Student: Which surface of the target does this binder cover?

Tutor: Mainly a strand and adjoining loop, mixing greasy and charged side chains, on peptide-methionine (R)-S-oxide reductase from Pseudomonadota. Every structure and binding verdict here is computed rather than measured.

Student: The target sequence is: MALAQKIEKLVLSDKEWRMKLTEKQFKILRKEGTEKPWSSPLNDEKREGVYHCAGCDLALFTSEMKYDSGTGWPSFYTHIEDALETKLDFKLIVPRTEYHCARCGGHQGHVFKDGPEPTGQRWCNNGEALRFVPHEKG

The starting 86-residue minibinder is: MYKKFLLIIAEVYEELVKEYGISELKFDSISEYLGFIFYAGFYHFKNNGYSKEDEKFLYDFMKKSLEKYKDEFEEEDLEYYKKLLQ

Modelled complex:
Amino acid sequence: MALAQKIEKLVLSDKEWRMKLTEKQFKILRKEGTEKPWSSPLNDEKREGVYHCAGCDLALFTSEMKYDSGTGWPSFYTHIEDALETKLDFKLIVPRTEYHCARCGGHQGHVFKDGPEPTGQRWCNNGEALRFVPHEKG
Amino acid sequence: MYKKFLLIIAEVYEELVKEYGISELKFDSISEYLGFIFYAGFYHFKNNGYSKEDEKFLYDFMKKSLEKYKDEFEEEDLEYYKKLLQ
């Protein structure tokens, strides 16, 4: 392959997103909401599989990237290549690094530098912004 | 007073883009843009100390901005800012 992963942008209106998403998903993915800590069943998800963007189904993380951070949100020490984009945000004044799905722009969470080896990173994700697809052994 | 504040904002903008190695700051909402404005004021005061006039101006500006644009904030974020201004 001459190129890694080619990701074409998906652009929908808010009306179209509201028809596609639950209200909770819309508020998080499209309006940068944050779910309450310890509210997602993905905090306890231990099966092998892939975590996809709940909006556009782009694969974002694998189960091998997930770890227990103790924060109450699903946490990953890295992400699938090219699947995420970042920006500096000031939503709560102090700058944080926000990240979102590279295809649809759906907000996922914030990345911090207090994570484990090998990256030192903690990709802190809203569980409502993800859809888990367990591996099905053929 | 506004001229001084605009200069502070410009200085903090330049420092942040340099520090983070980016070409520009991007704001997806009025509330996020206001967050940056408030950050610039607090950052300046942390590094240079407060005059009585500057502190009053910043807090008055924040209060007026929150009231004028309260519908642009998520409820949780608005409560965060209200507590900060107590």

Do the binder swaps Glu72 to Asp and Tyr80 to Phe make it stick better? Glu72 has no steady contact; Tyr80, in helix 4, rests on target Leu92 and Ile93.

Tutor: Yes, predicted binding improves, making this the working design. Phe80 keeps both contacts, suggesting the hydroxyl is dispensable, and Asp72 stays uninvolved. Neither swap can be credited alone.

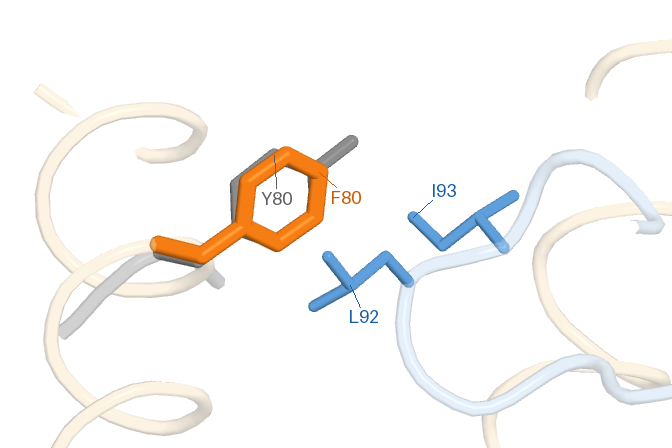
Tyr80 to Phe, with the old side chain gray, the new one orange, and target Leu92 and Ile93 blue. Dashes in these pictures mark polar contacts in a single prediction; the text follows the consensus of the predictions, so the two can differ.

Student: Do Glu32 to Arg and Phe80 to Leu affect binding at all? Binder Glu32, in helix 2, forms a salt bridge with target Lys87 and hydrogen-bonds to target Phe90's backbone; Phe80 covers target Leu92 and Ile93.

Tutor: Yes, predicted binding weakens sharply, leaving no reliable placement. Arginine may repel the target's lysines, and leucine offers less surface than a ring.

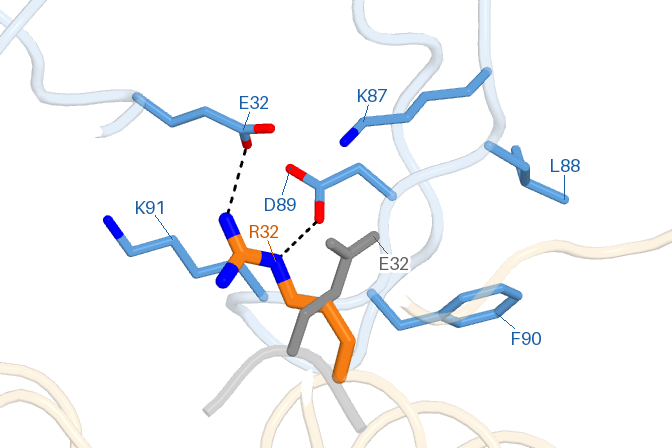
Binder Glu32 to Arg, near target Glu32 and Lys87 through Lys91.

Student: Is the variant with Glu32 to Tyr and Tyr81 to Gln a better binder? Glu32 pairs with target Lys87; Tyr81 touches target Ile93 and hydrogen-bonds to target Lys91's backbone.

Tutor: No, it is predicted to be far poorer, and its docking is uncertain. Losing Tyr81's combined packing and hydrogen bond is one plausible cause.

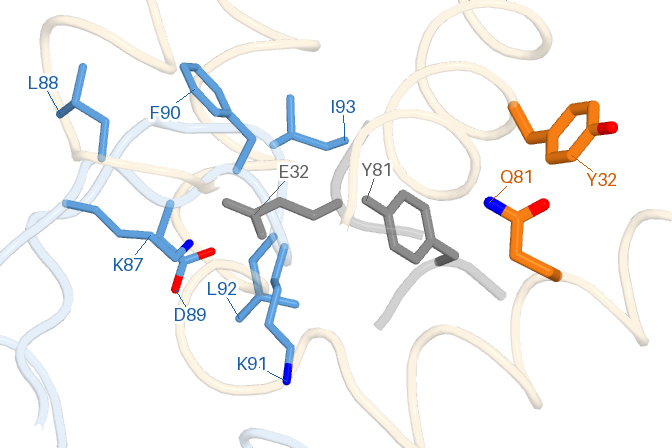
Glu32 to Tyr and Tyr81 to Gln, overlaid on the earlier pose beside target Lys87 through Ile93.

Student: Do Ile22 to Gln and Glu76 to Gln tighten binding? Ile22, in a loop, grazes target Leu88; Glu76, in helix 4, grazes target Thr34.

Tutor: No, modelled binding gets much worse, with no dependable arrangement. Such faint contacts don't explain the drop.

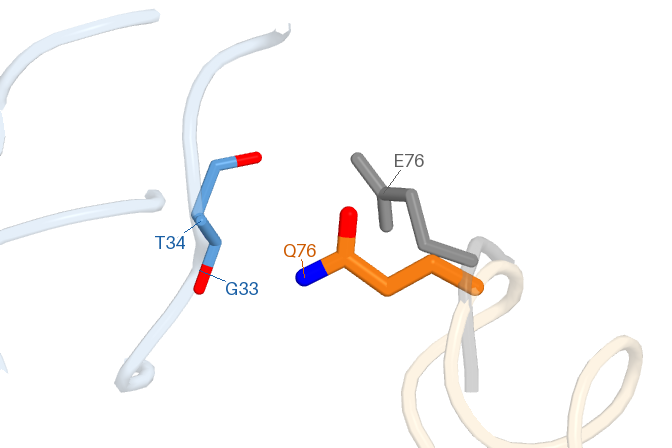
Glu76 to Gln, near target Gly33 and Thr34.

Student: Do Glu32 to Asn and Ile37 to Leu change anything? Besides its salt bridge, binder Glu32 lies near the target's acidic Glu32 and Asp89. Ile37 has no lasting contact.

Tutor: Yes, they strengthen predicted binding, and both carry forward. Asn32 keeps the bond to target Phe90's backbone and touches target Lys91, while Leu37 stays out of contact. Removing charge repulsion may outweigh losing the salt bridge.

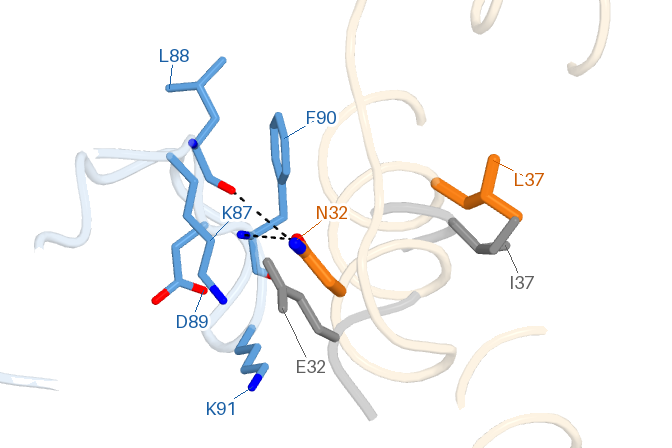
Glu32 to Asn and Ile37 to Leu, with target Lys87 through Lys91.

Student: Does a variant with Leu16 to Val and Lys56 to Glu beat the working design? Leu16, in helix 1, leans on target Phe90; Lys56, in helix 3, has no steady partner.

Tutor: Yes, it is the better predicted binder and becomes the working design. Val16 only brushes target Leu88 and Phe90, binder Leu25 settles against that same Phe90, and Glu56 remains unengaged. These contacts don't clearly explain the gain.

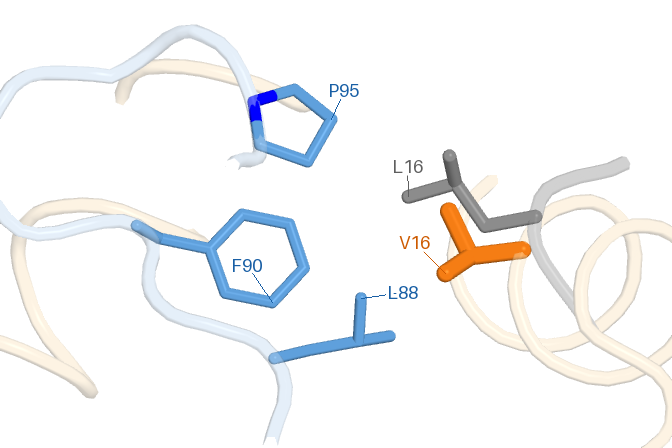
Leu16 to Val, with target Leu88, Phe90 and Pro95.

Student: Do Phe27 to Tyr and Tyr81 to Gly improve the grip? Phe27 reaches from a loop onto target Phe90; Tyr81 holds target Lys91's backbone and Ile93.

Tutor: No, predicted binding is far worse, without a convincing bound position. Glycine removes the ring and hydroxyl, and may loosen helix 4.

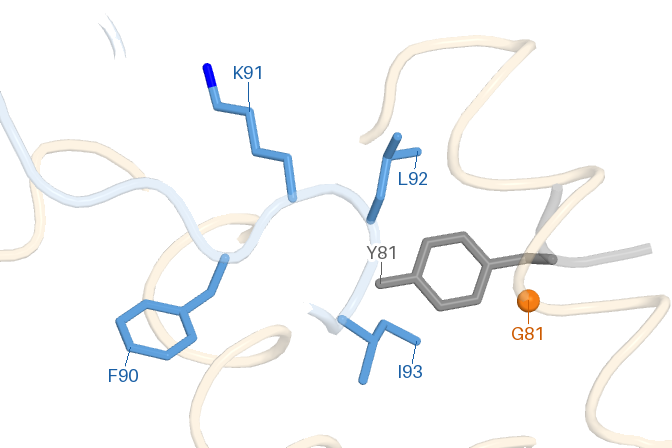
Tyr81 to Gly, beside target Phe90 through Ile93.

Student: Do Phe42 to Ser and Leu84 to Gly matter? Phe42, in helix 2, presses on target Ile93, which Leu84 skims from helix 4.

Tutor: Yes, they greatly weaken computed binding. Neither replacement keeps steady contact, and binder Asn32 loses a hydrogen bond that the working design makes to target Leu88's backbone. The smaller residues probably leave target Ile93 less buried.

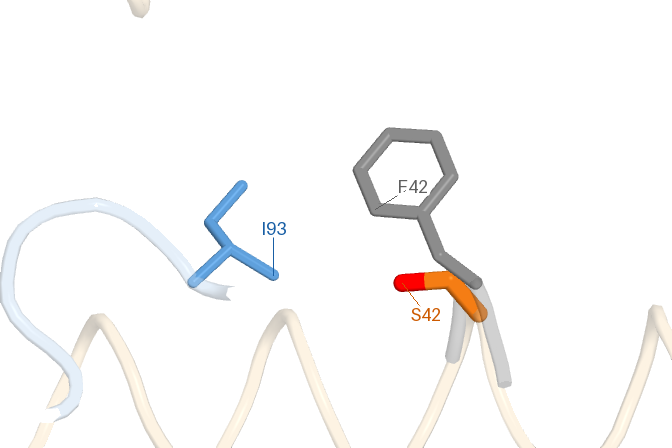
Phe42 to Ser, beside target Ile93.

Student: Is the binder better with Phe27 to Lys and Phe38 to Met? These rings meet target Phe90 and Ile93, respectively.

Tutor: No, it is expected to be much poorer, and no clear complex emerges. Placing lysine's charge against a hydrophobic ring could be costly.

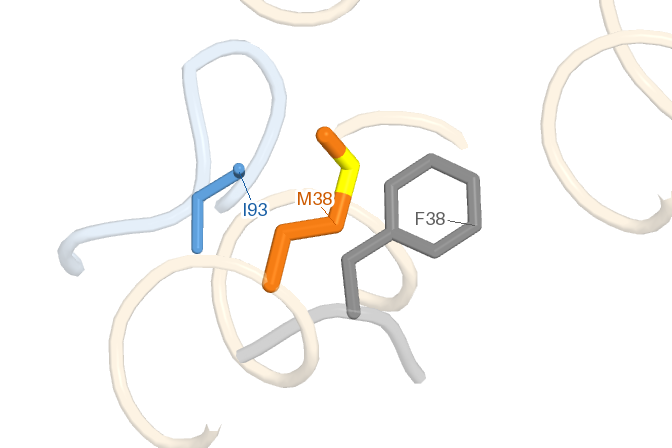
Phe38 to Met, overlaid on the earlier pose beside target Ile93.

Student: Do Asp28 to Ser and Phe36 to Val help it stick? Loop residue Asp28 forms a salt bridge with target Lys87; Phe36, in helix 2, lies against target Phe90.

Tutor: No, predicted binding falls steeply, and placement becomes unreliable. Losing the charge pair, shrinking the hydrophobic side chain, or both could be responsible.

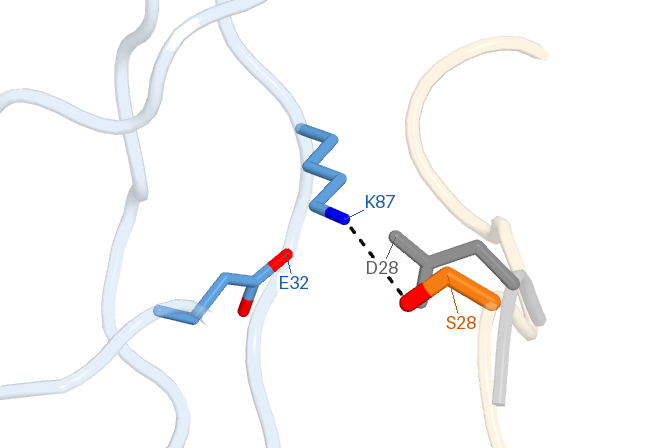
Asp28 to Ser, near target Glu32 and Lys87.

Student: Do Ser29 to Gln and Phe80 to Met have any effect? Loop residue Ser29 just reaches target Lys91; Phe80 spans target Leu92 and Ile93.

Tutor: Yes, modelled binding weakens greatly, with no trustworthy fit. Flexible methionine may substitute poorly for a flat ring, though Gln29 could contribute.

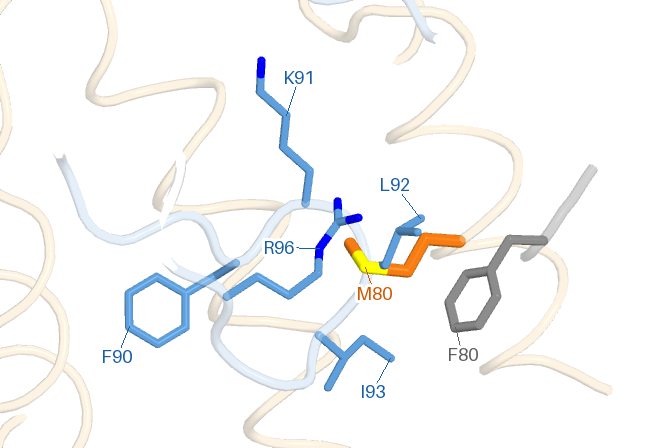
Phe80 to Met, overlaid on the earlier pose with target Phe90 through Ile93 and Arg96.

Student: Do Phe38 to Lys and Glu76 to Lys give a better binder? Phe38 touches target Ile93, and Glu76 now hydrogen-bonds to target Thr34's backbone.

Tutor: No, a far poorer one is predicted, its position unresolved. Lys38 would put charge on a greasy patch, and Lys76 may repel target Lys27 and Lys31.

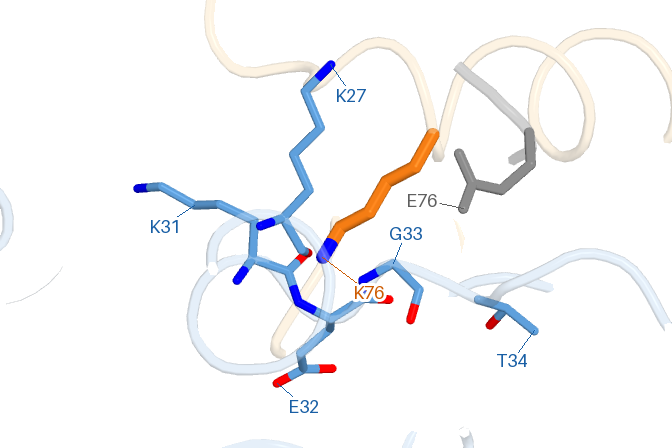
Glu76 to Lys, overlaid on the earlier pose near target Lys27 and Lys31 through Thr34.

Student: Do Glu76 to Met and Asp77 to Glu make it hold tighter? Glu76 bonds to target Thr34's backbone; Asp77 sits against target Leu92.

Tutor: No, predicted binding stays roughly level, so the working design stands. Met76 only grazes target Thr34, while Glu77 touches target Lys91 and Leu92. Either the hydrogen bond matters little or the added contact compensates.

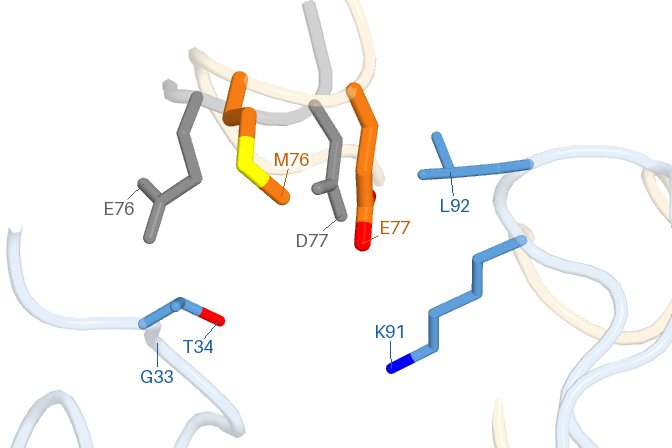
Glu76 to Met and Asp77 to Glu, with target Gly33, Thr34, Lys91 and Leu92.

Student: Do Phe36 to Tyr and Phe38 to Val shift binding? These helix 2 rings contact target Phe90 and Ile93, respectively.

Tutor: Not really; the prediction is neutral, and neither is kept. Both replacements retain their partners, with some neighboring contacts reshuffled. Position 38 apparently needs no ring, and position 36 accepts a hydroxyl.

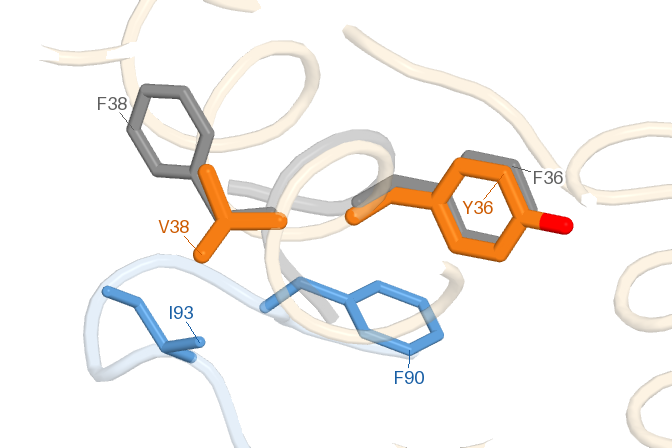
Phe36 to Tyr and Phe38 to Val, beside target Phe90 and Ile93.

Student: Is the variant with Asn32 to Lys and Gly35 to Val stronger? Asn32 bonds to the target backbone at Leu88 and Phe90; Gly35 lightly touches target Phe90 and Ile93.

Tutor: No, it is predicted to be far weaker, with no settled docking. Lysine probably cannot reproduce the amide's hydrogen bonds, and valine may crowd the target loop.

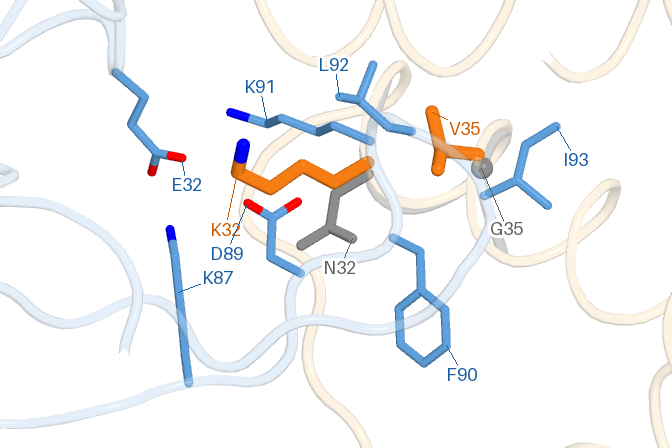
Asn32 to Lys and Gly35 to Val, overlaid on the earlier pose near target Lys87 and Asp89 through Ile93.

Student: Do Gly35 to Gln and Phe80 to Glu improve binding? Gly35 skims target Phe90 and Ile93; Phe80 covers target Leu92 and Ile93.

Tutor: No, computed binding is much worse. Gln35 touches target Phe90 and Lys91 and bonds to target Leu92's backbone, but Glu80 keeps only target Leu92. Binder Phe27, Asp28 and Asn32 lose contacts, while Val16, Ile22 and Leu25 gain some. Bulk at 35 may displace the interface, and a carboxylate likely suits the greasy patch poorly.

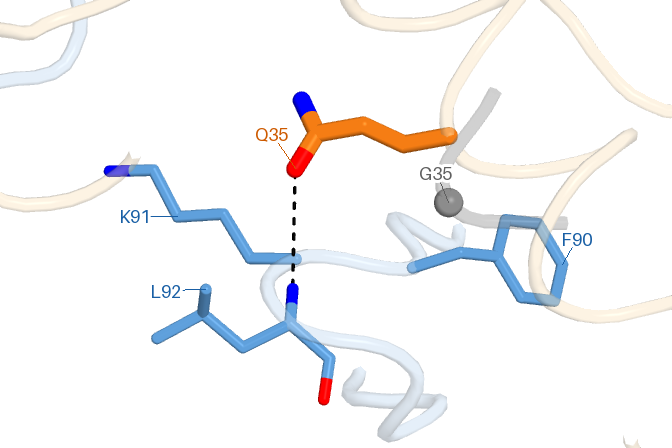
Gly35 to Gln, beside target Phe90, Lys91 and Leu92.

Student: Do Ser31 to Tyr and Phe36 to Ile make a difference? Ser31 brushes target Lys91; Phe36 rests on target Phe90.

Tutor: Yes, predicted binding drops heavily, and the complex is uncertain. Variants with isoleucine or valine at 36 fare badly while tyrosine is tolerated, suggesting a ring matters, although each carries another swap.

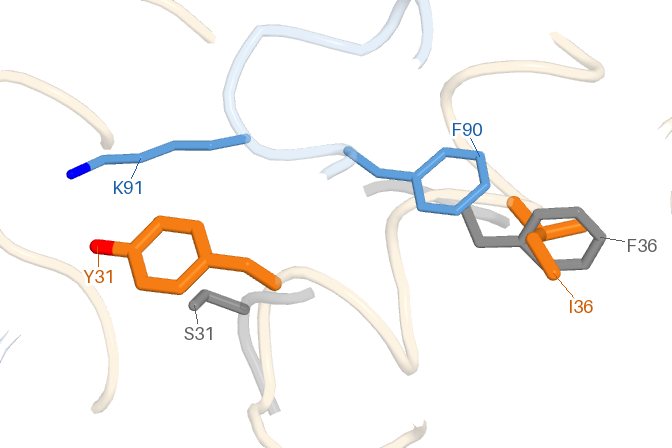
Ser31 to Tyr and Phe36 to Ile, with target Phe90 and Lys91.

Student: Do Phe45 to Ile and Glu74 to Ala outdo the working design? Phe45, in helix 2, lacks steady contact; loop residue Glu74 lies against target Lys31.

Tutor: Yes, this is the better predicted binder, and both swaps stay. Ile45 remains unengaged, and Ala74 grazes target Glu32 and Gly33. Binder Ser31 gains packing against target Lys91, and binder Glu76 against target Thr34, so the benefit may be indirect.

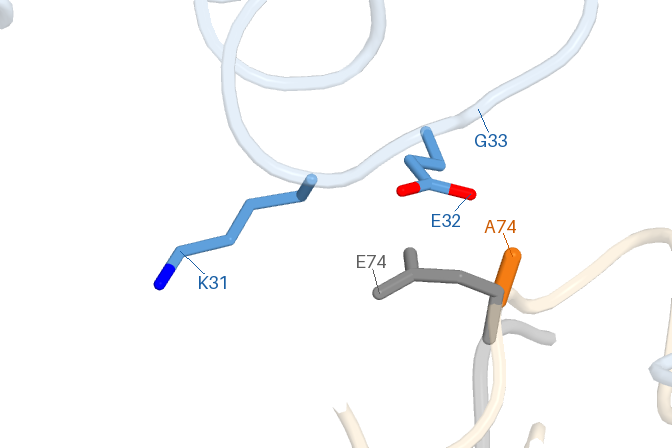
Glu74 to Ala, near target Lys31, Glu32 and Gly33.

Student: Do Leu25 to Met and Asn32 to Ser make it stick better? Loop residue Leu25 touches target Phe90; Asn32 bonds to the target backbone at Leu88 and Phe90.

Tutor: No, predicted binding worsens. Met25 adds contact with target Leu88, but Ser32 keeps only the bond to target Phe90, and binder Ser31 loses its packing against target Lys91. Serine may be too short to bridge both backbone sites.

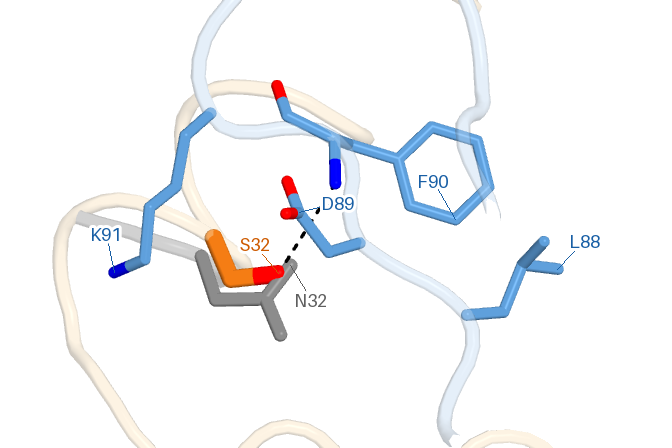
Asn32 to Ser, beside target Leu88 through Lys91.

Student: Which design comes out best overall?

Tutor: The one carrying Leu16 to Val, Glu32 to Asn, Ile37 to Leu, Phe45 to Ile, Lys56 to Glu, Glu72 to Asp, Glu74 to Ala and Tyr80 to Phe. It is predicted to bind far better than the start, with a confidently modelled interface.

Its sequence is: MYKKFLLIIAEVYEEVVKEYGISELKFDSISNYLGFLFYAGFYHIKNNGYSKEDEEFLYDFMKKSLEKYKDDFAEEDLEFYKKLLQ

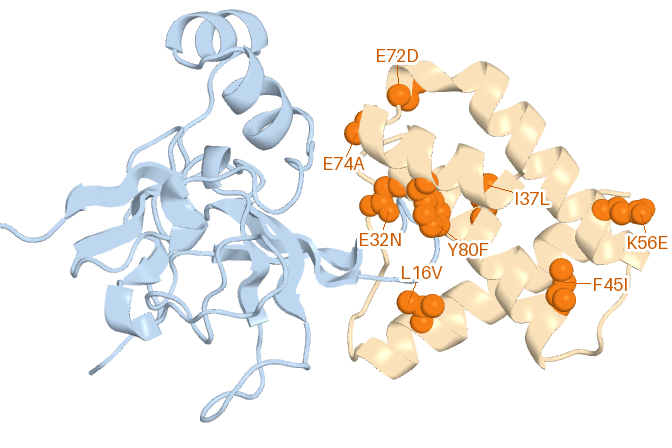
The final complex, with the target pale blue, the binder pale orange, and side chains that differ from the start as orange spheres.

Student: What does this target want from a binder?

Tutor: The predictions favor hydrophobic cover for target Phe90 and Ile93. Binder Leu25, Phe27, Phe36 and Tyr39 surround the former; Phe38, Tyr39, Phe42, Phe80 and Tyr81 meet the latter. Aromatic rings look preferable at 27, 36, 42, 80 and 81, while 38 tolerates valine.

Around that core, they favor Asn32 and Tyr81 hydrogen-bonding to the target backbone, Asp28 pairing with target Lys87, and glycine at 35. They disfavor positive charge at binder position 32, charges at 27, 38 or 80, bulk at 35, and glycine at 81 or 84. Because the swaps come in pairs, each single-position preference remains an inference.